The starting design was a 72-residue minibinder with four helices, set against acyl carrier protein from Pseudomonadota. Every structure and outcome here was computed, with effects on binding inferred from models of the complex rather than measured.

Target sequence: MMSIIEELQPIFRSVFEDTGLIVTREMSANDVENWDSLNHITLIVEIELHTGLTLTTEDLMNLANVGDFIDMLESKGFIPNGAG

Starting binder: MSEALKKFLDTLLEAAEKRFKRPIRRRDRGARRRYRRITRYIEELKAIPDPEIVLKILYPAKEIAEVAKKSQ

Here is the predicted structure of the unmutated complex.
């Protein structure tokens, strides 16, 4: 069974151009050197492309870290590949 | 929308073009699709009347505190 973090980790690594990045729920822009506004938008777009979800302004407001992103995606019905 | 936030979003459009709108010598389908989606998203942010909503969406980004200060 793959967690949402494990499924999304390649996306984070690609957007932030860090092949060794280890994604955690607590990770935020304070932990990632190049988490600027363009990369934040790029991350949102890549997640929409991956999940097929349409993320609204309400979904995206006040997301402080990766854990908040994960919780929001789960609330929208995203289920990691191979979930049981 | 504040003028500072609008100018910042226009700067993001320029950055997106520079990063993702590749020259013809290499076809990159992923980059073109990414460019179209990213620019559409930024245009959608520019259409939001309340700048606080835009700032809350961009909240995690490193430079947003400075942009928020200028948007007052």
């Amino acid at each position: 069974m793959m967690s949402i973090i494990e499924e999304l980790q390649p996306i984070f690594r690609s957007v932030f151009e860090d092949t060794g990045l280890i994604v955690t729920r607590e990770m935020s822009a304070n932990d990632v050197e190049n988490w600027d506004s363009l990369n934040h938008i790029t991350l949102i777009v890549e997640i929409e492309l991956h999940t097929g979800l349409t993320l609204t302004t309400e979904d995206l407001m006040n997301l402080a870290n990766v854990g908040d992103f994960i919780d929001m995606l789960e609330s929208k019905g995203f289920i990691p590949n191979g979930a049981g | 929308m504040s003028e500072a936030l609008k100018k910042f979003l226009d700067t993001l459009l320029e950055a997106a073009e520079k990063r993702f709108k590749r020259p013809i010598r290499r076809r990159d389908r992923g980059a073109r699709r990414r460019y179209r989606r990213i620019t559409r998203y930024i245009e959608e942010l520019k259409a939001i009347p309340d700048p606080e909503i835009v700032l809350k969406i961009l909240y995690p980004a490193k430079e947003i505190a400075e942009v928020a200060k200028k948007s007052q």

The binder's first helix lay against target S37, L38 and N39, and its second ran along the target helix from I41 to L49. The third covered target T57, L60 and M61. The following loop and the start of the fourth helix formed hydrogen bonds to the target backbone, including at W35 and S37. Each step began from the baseline, the best design up to that point.

## Step 1: Y41L/E63A

Binder Y41 rested on target I41, I44 and L60, while binder E63 lay against target D36 and hydrogen-bonded to S37. With Y41L/E63A, predicted affinity was about the same, and the baseline stood.

The leucine still met target I41 and I44, but the alanine only grazed S37. New contacts, including a salt bridge from binder R37 to target E48, may have offset the lost hydrogen bonds.

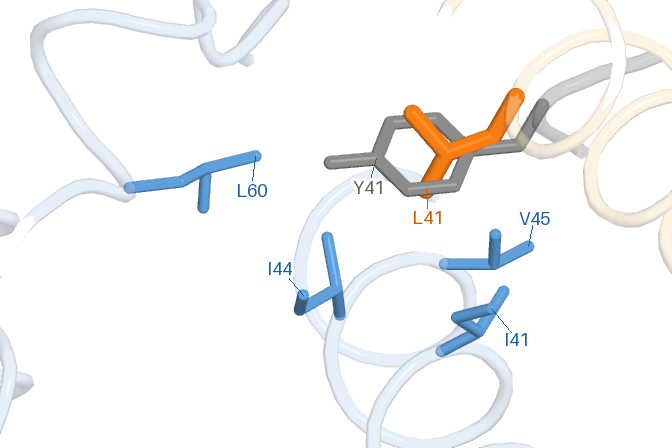
Y41L is shown by target I41, I44, V45 and L60, with the old side chain gray, the new one orange and target residues blue. These views use one predicted model apiece and draw its polar contacts as dashes; the text counts only contacts that most of the models share.

## Step 2: A15I/R33I/K56A/E63D

Binder A15 and R33 only brushed target L38 and L49, respectively. Binder K56 contacted target M61 and N62, and E63 sat at target D36 and S37. Predicted affinity rose, and this became the baseline.

Binder I15 and its neighbor A16 now pressed on target L38, while I33 remained marginal. Binder A56 kept the backbone hydrogen bond to target N62, and D63 kept the bonds to target S37 despite the nearby negative charge of D36. Better burial of the target's hydrophobic L38 is a plausible reason, though no replacement was tested alone.

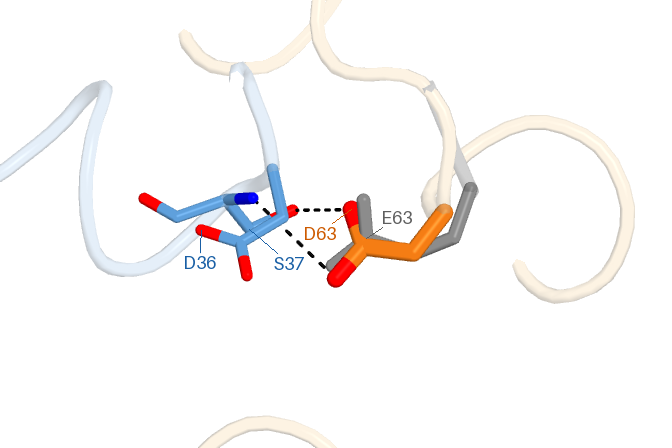
E63D is shown beside target D36 and S37.

## Step 3: I42R/P60A/K62R/D63L

Binder I42 sat on target I41 and P60 on target H40, while K62 and D63 hydrogen-bonded to the target backbone at V32, W35 and S37. Predicted affinity fell sharply, and the replacements were dropped.

The variant could not be placed reliably, so its contacts are unknown. Putting a charged arginine against a hydrophobic isoleucine may have contributed.

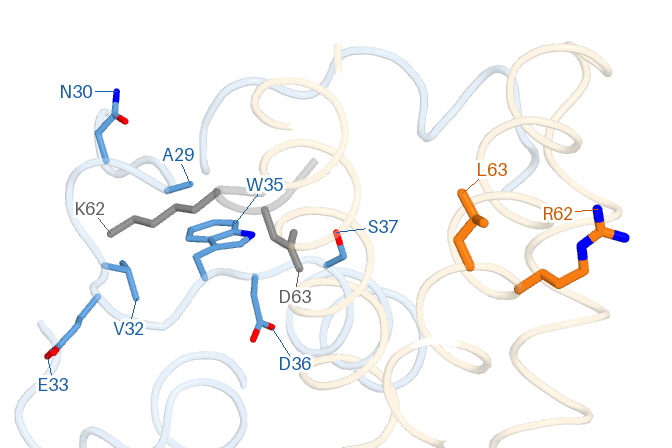
K62R and D63L are overlaid on the earlier pose, near target A29, E33, W35, D36 and S37.

## Step 4: R34H/Y41F/P60K/K62S

Binder R34 formed a salt bridge with target E46, and Y41 touched target I41 and L60. In the binder's loop, P60 met target H40 and K62 bonded to target V32 and W35. The set was predicted to weaken binding and was not kept.

Binder H34 offered a hydrogen bond in place of the salt bridge, and F41 preserved the hydrophobic packing. Binder K60 hardly reached the target, and S62 had no stable contact. A looser loop and the lost charge pair could both explain the decline.

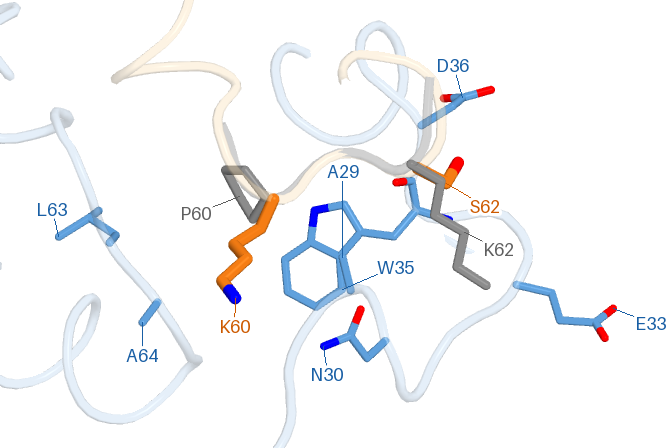
K62S and P60K are shown near target A29, E33, W35, L63 and A64.

## Step 5: I15V/I42G

Two binder isoleucines were shortened: I15, which covered target L38, and I42, which covered target I41. Predicted affinity was far lower, so both stayed in the baseline.

No dependable pose emerged. Glycine removes a packing side chain and tends to destabilize helices, making it the likelier cause, although the valine's effect was not separated.

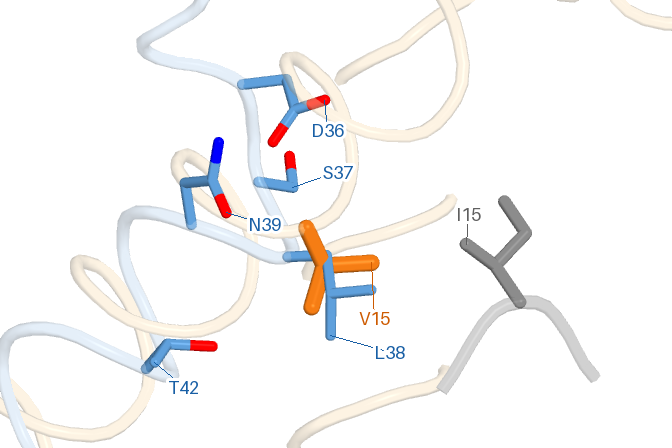
I15V is overlaid on the earlier pose, near target S37, L38, N39 and T42.

## Step 6: I15F/R19F/Y41L/Y59Q

Binder I15 and R19 lay on target L38, with the arginine also bonding to target N39. Binder Y41 met target I41 and L60, and Y59 met target N62 and A64. Predicted affinity hardly moved, and the baseline was retained.

Binder F15 and Q59 made only glancing contacts, F19 made no lasting one, and L41 settled on target I41 and I44. The contacts do not explain why these losses cost so little.

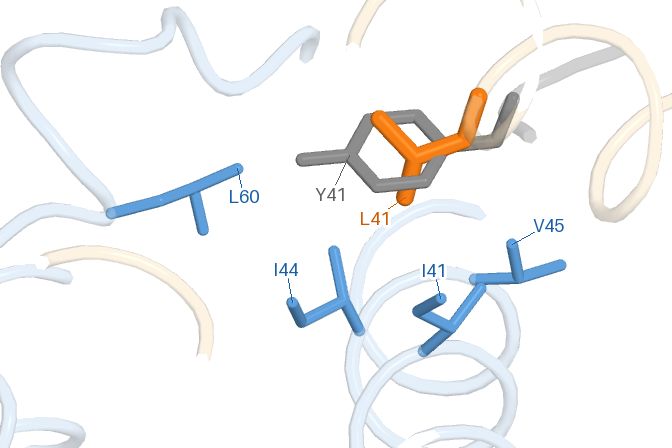
Y41L is shown among target I41, I44, V45 and L60.

## Step 7: R40E/P60G

Binder R40 had no consistent partner on the target, while P60 leaned on target H40. The pair was predicted to strengthen binding and was carried forward.

Binder E40 also stayed off the target, and G60 lightly touched several target residues. Binder A61 took up the contact with target H40 and L45 reached target I41, though some packing was lost elsewhere. Glycine may have let the loop settle more comfortably, but an indirect effect of the charge reversal cannot be excluded.

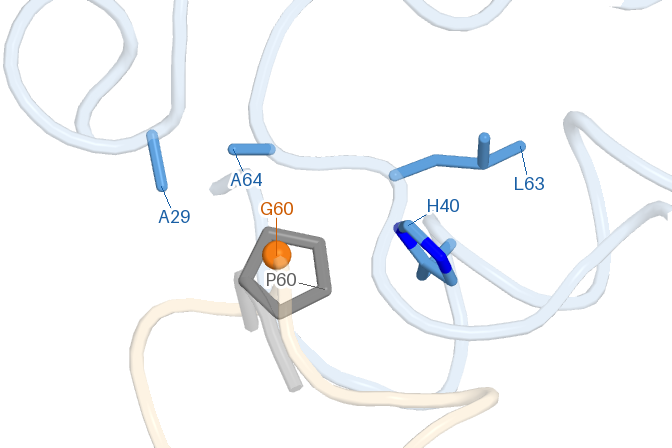
P60G is shown with target A29, H40, L63 and A64.

## Step 8: R37L/A61L

Binder R37 rested on target V45, and A61 was tucked against target D36, S37 and H40. With leucine at both positions, predicted affinity fell, and the baseline held.

Binder L37 touched target V45 and L49, while L61 occupied a different site that included target W35, V66 and F69. The backbone bond from binder A56 to target N62 disappeared. The larger loop residue probably did not fit alanine's space and forced a rearrangement.

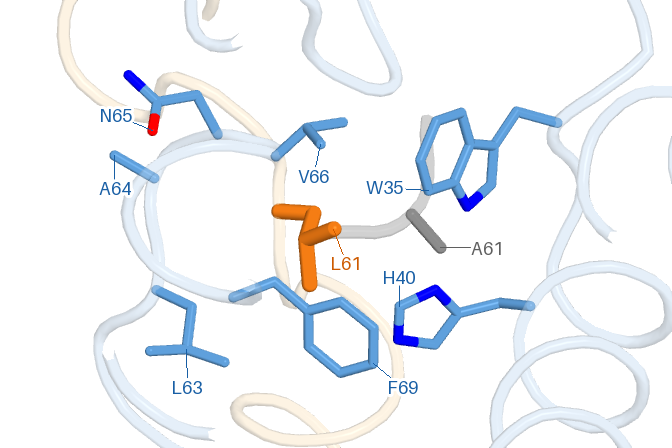
A61L is shown near target W35, H40, L63, V66 and F69, with the old binder overlaid on the new pose.

## Step 9: L12I/L45F/A61G/K62M

Binder L12 skimmed target S37, L38 and I41, and L45 lay on target I41. Binder A61 sat against target D36, S37 and H40, and K62 bonded to target A29 and W35. A large fall in predicted affinity left the baseline unchanged.

With no trustworthy pose, the cause is unclear. Crowding by phenylalanine and excess flexibility from consecutive loop glycines are both possibilities.

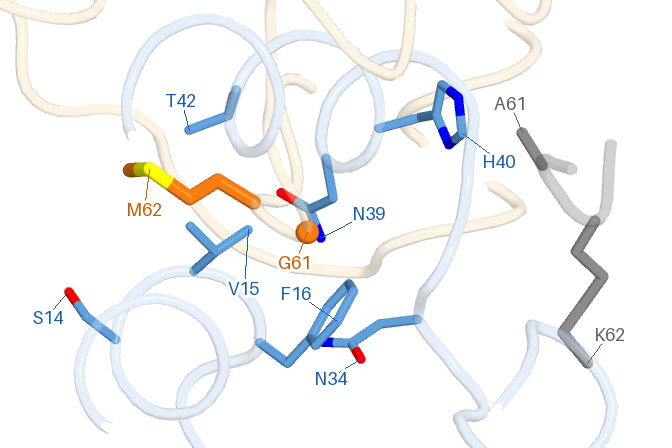
K62M and A61G are overlaid on the earlier pose, with target S14, V15, F16, N34, N39, H40 and T42 drawn.

## Step 10: F20M/R34M/L58A/A61G

Binder F20 grazed target L38 and T42, and R34 paired with target E46. Binder L58 covered target S37 and I41, and A61 met target D36, S37 and H40. These replacements were predicted to weaken binding greatly and were discarded.

Binder M20 lost contact, M34 touched target T42 and E46 without a salt bridge, and A58 and G61 made only faint contacts. Binder I42 and L45 also came away from target I41, suggesting that the hydrophobic center of the interface had loosened.

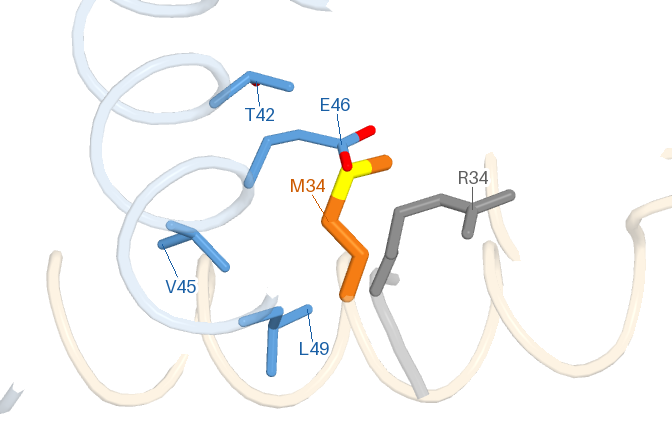
R34M is shown by target T42, V45, E46 and L49.

## Step 11: P23A/Y41G/L55E/G60S

Binder P23 and L55 had no regular target contact, Y41 lay on target I41, and G60 brushed target H40 and nearby residues. Predicted affinity was much lower, and nothing was kept.

Binder S60 gained hydrogen bonds to target H40 and L63, but A61 lost its packing on that histidine. Binder A23, G41 and E55 made no stable contacts. A glycine within one helix and a new charge in another may have disturbed the binder's own fold.

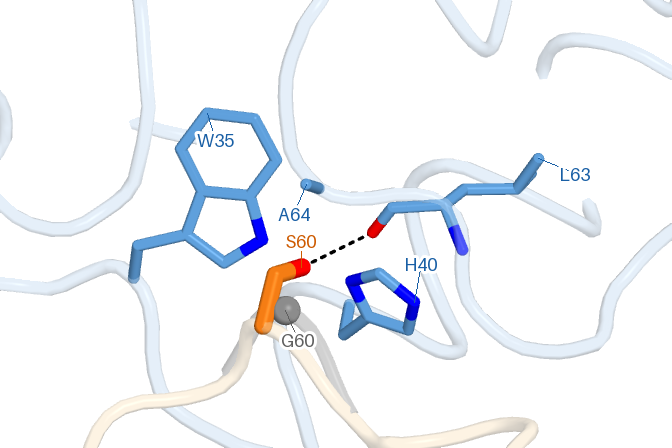
G60S is shown with target W35, H40, L63 and A64.

## Step 12: R34H/Y41W/Y59L/K62D

Binder R34 paired with target E46, Y41 touched target I41, Y59 lay on target N62 and A64, and K62 engaged target A29, E33 and W35. Predicted affinity fell steeply, so the baseline remained.

Binder W41 packed broadly, reaching target T57 and L60, and hydrogen-bonded to target E48. However, binder H34 lost the salt bridge, L59 lost contact, and D62 kept only the backbone bond to target W35. Those losses, and an added negative charge near an acidic target loop, may have outweighed the tryptophan's gains.

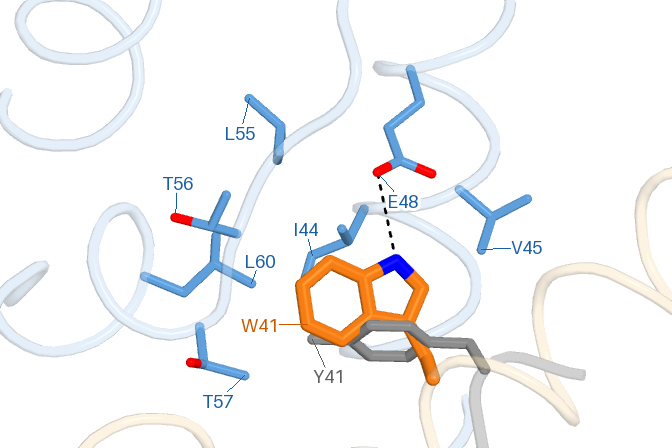
Y41W is shown among target I44, E48, L55, T57 and L60.

## Step 13: G30R/Y41A

Binder G30 had no persistent target contact, and Y41 rested on target I41. Predicted affinity was higher with this pair, which formed the new baseline.

Binder R30 made a salt bridge to target E46, while A41 only skimmed target I41 and V45. Elsewhere, binder R37 paired with target E48, F20 met target L38, and I57 regained target M61. Added charge pairing and a closer fit around the small alanine may both have helped.

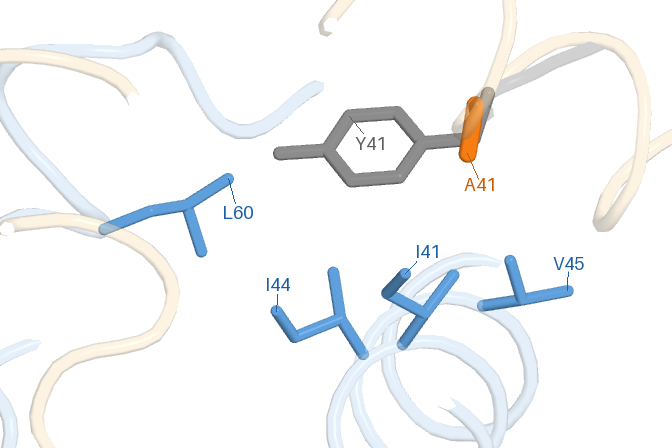
Y41A is shown by target I41, I44, V45 and L60.

## Step 14: L12Y/K62Q

Binder L12 lightly touched target S37, L38 and I41, and K62 engaged target A29, E33 and W35. The pair was predicted to weaken binding substantially and was set aside.

Binder Y12 pressed on target S37 and L38, and Q62 made additional hydrogen bonds to the target backbone. Yet binder I53 and I57 both lost target M61. The bulky tyrosine may have tilted the binder, and glutamine also removed a positive charge near target E33.

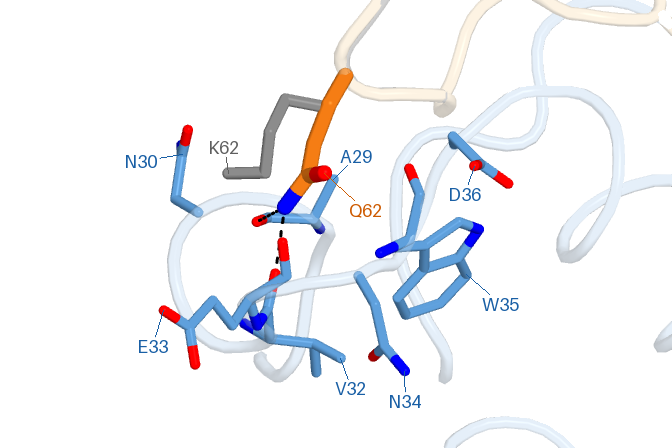
K62Q is shown beside target A29, V32, E33 and W35.

## Step 15: A56V/D63N

Binder A56 touched target M61 and shared a backbone hydrogen bond with N62, while binder D63 bonded to the side chain and backbone of target S37. Predicted affinity was far lower, and neither replacement was retained.

Binder V56 kept target M61 but lost the backbone bond, N63 lost the bonds to target S37, and L58 and Y59 shed contacts too. Since alanine at binder position 63 was tolerated in step 1, the branched valine or the simultaneous loss of both attachments may have been responsible.

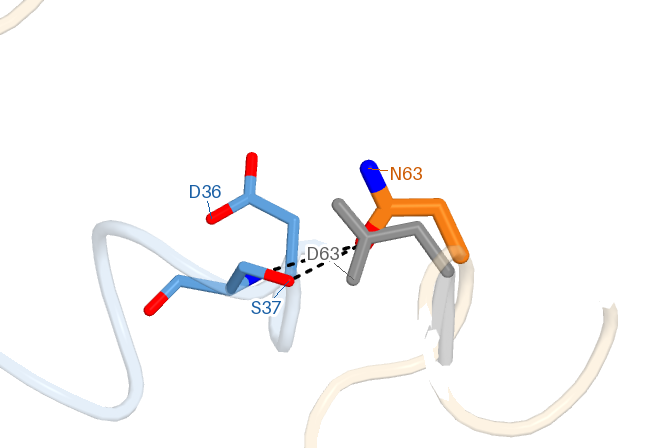
D63N is shown next to target D36 and S37.

## Step 16: R34H/R37G/L58Q/G60F

Binder R34 and R37 formed salt bridges with target E46 and E48. Binder L58 covered target S37 and I41, and G60 lay close to target H40. Predicted affinity fell heavily, and the baseline stayed.

The complex had no reliable arrangement to inspect. Removing charge pairs, making a packing residue polar and crowding the loop could each have contributed.

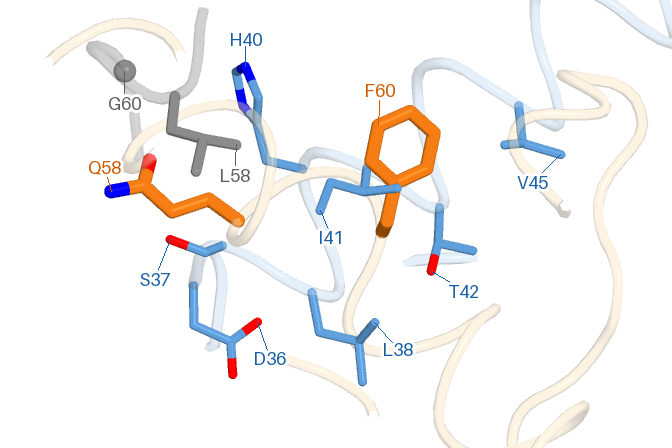
G60F and L58Q are overlaid on the earlier pose, near target S37, L38, H40 and I41.

## The resulting design

The best design came from step 13 and carried A15I/G30R/R33I/R40E/Y41A/K56A/P60G/E63D. Its predicted affinity was far higher than the starting design's, and its interface was modelled with confidence.

Final binder: MSEALKKFLDTLLEIAEKRFKRPIRRRDRRARIRYRRITEAIEELKAIPDPEIVLAILYGAKDIAEVAKKSQ

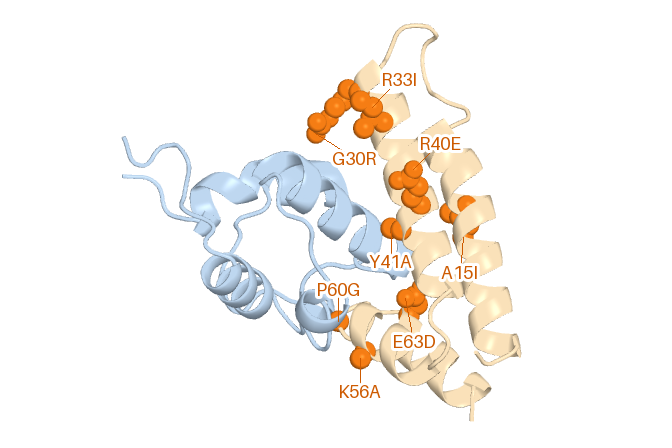
The whole final complex is shown with the target pale blue, the binder pale orange and side chains that differ from the start as orange spheres.

Because replacements always came in groups, preferences at single positions remain inferences. The predictions favored hydrophobic cover for target L38 from binder I15, A16 and F20, for target I41 from binder I42, L45 and L58, and for target M61 from binder I53, A56 and I57. Beside these patches, they favored arginines at binder positions 30, 34 and 37, facing target E46 and E48.

They also favored small residues at binder positions 56, 60 and 61, where the backbones approached closely, with binder K62 along the target's acidic loop and D63 bonded to target S37. Binder position 41 needed no aromatic ring, since leucine was tolerated and alanine appeared in the best design.

The predictions disfavored sets that introduced glycine into the second helix, stripped the packing around target I41, enlarged binder A56 or A61, or replaced binder R34 or K62. They favored keeping the whole interface seated over gaining extra contacts at any one residue.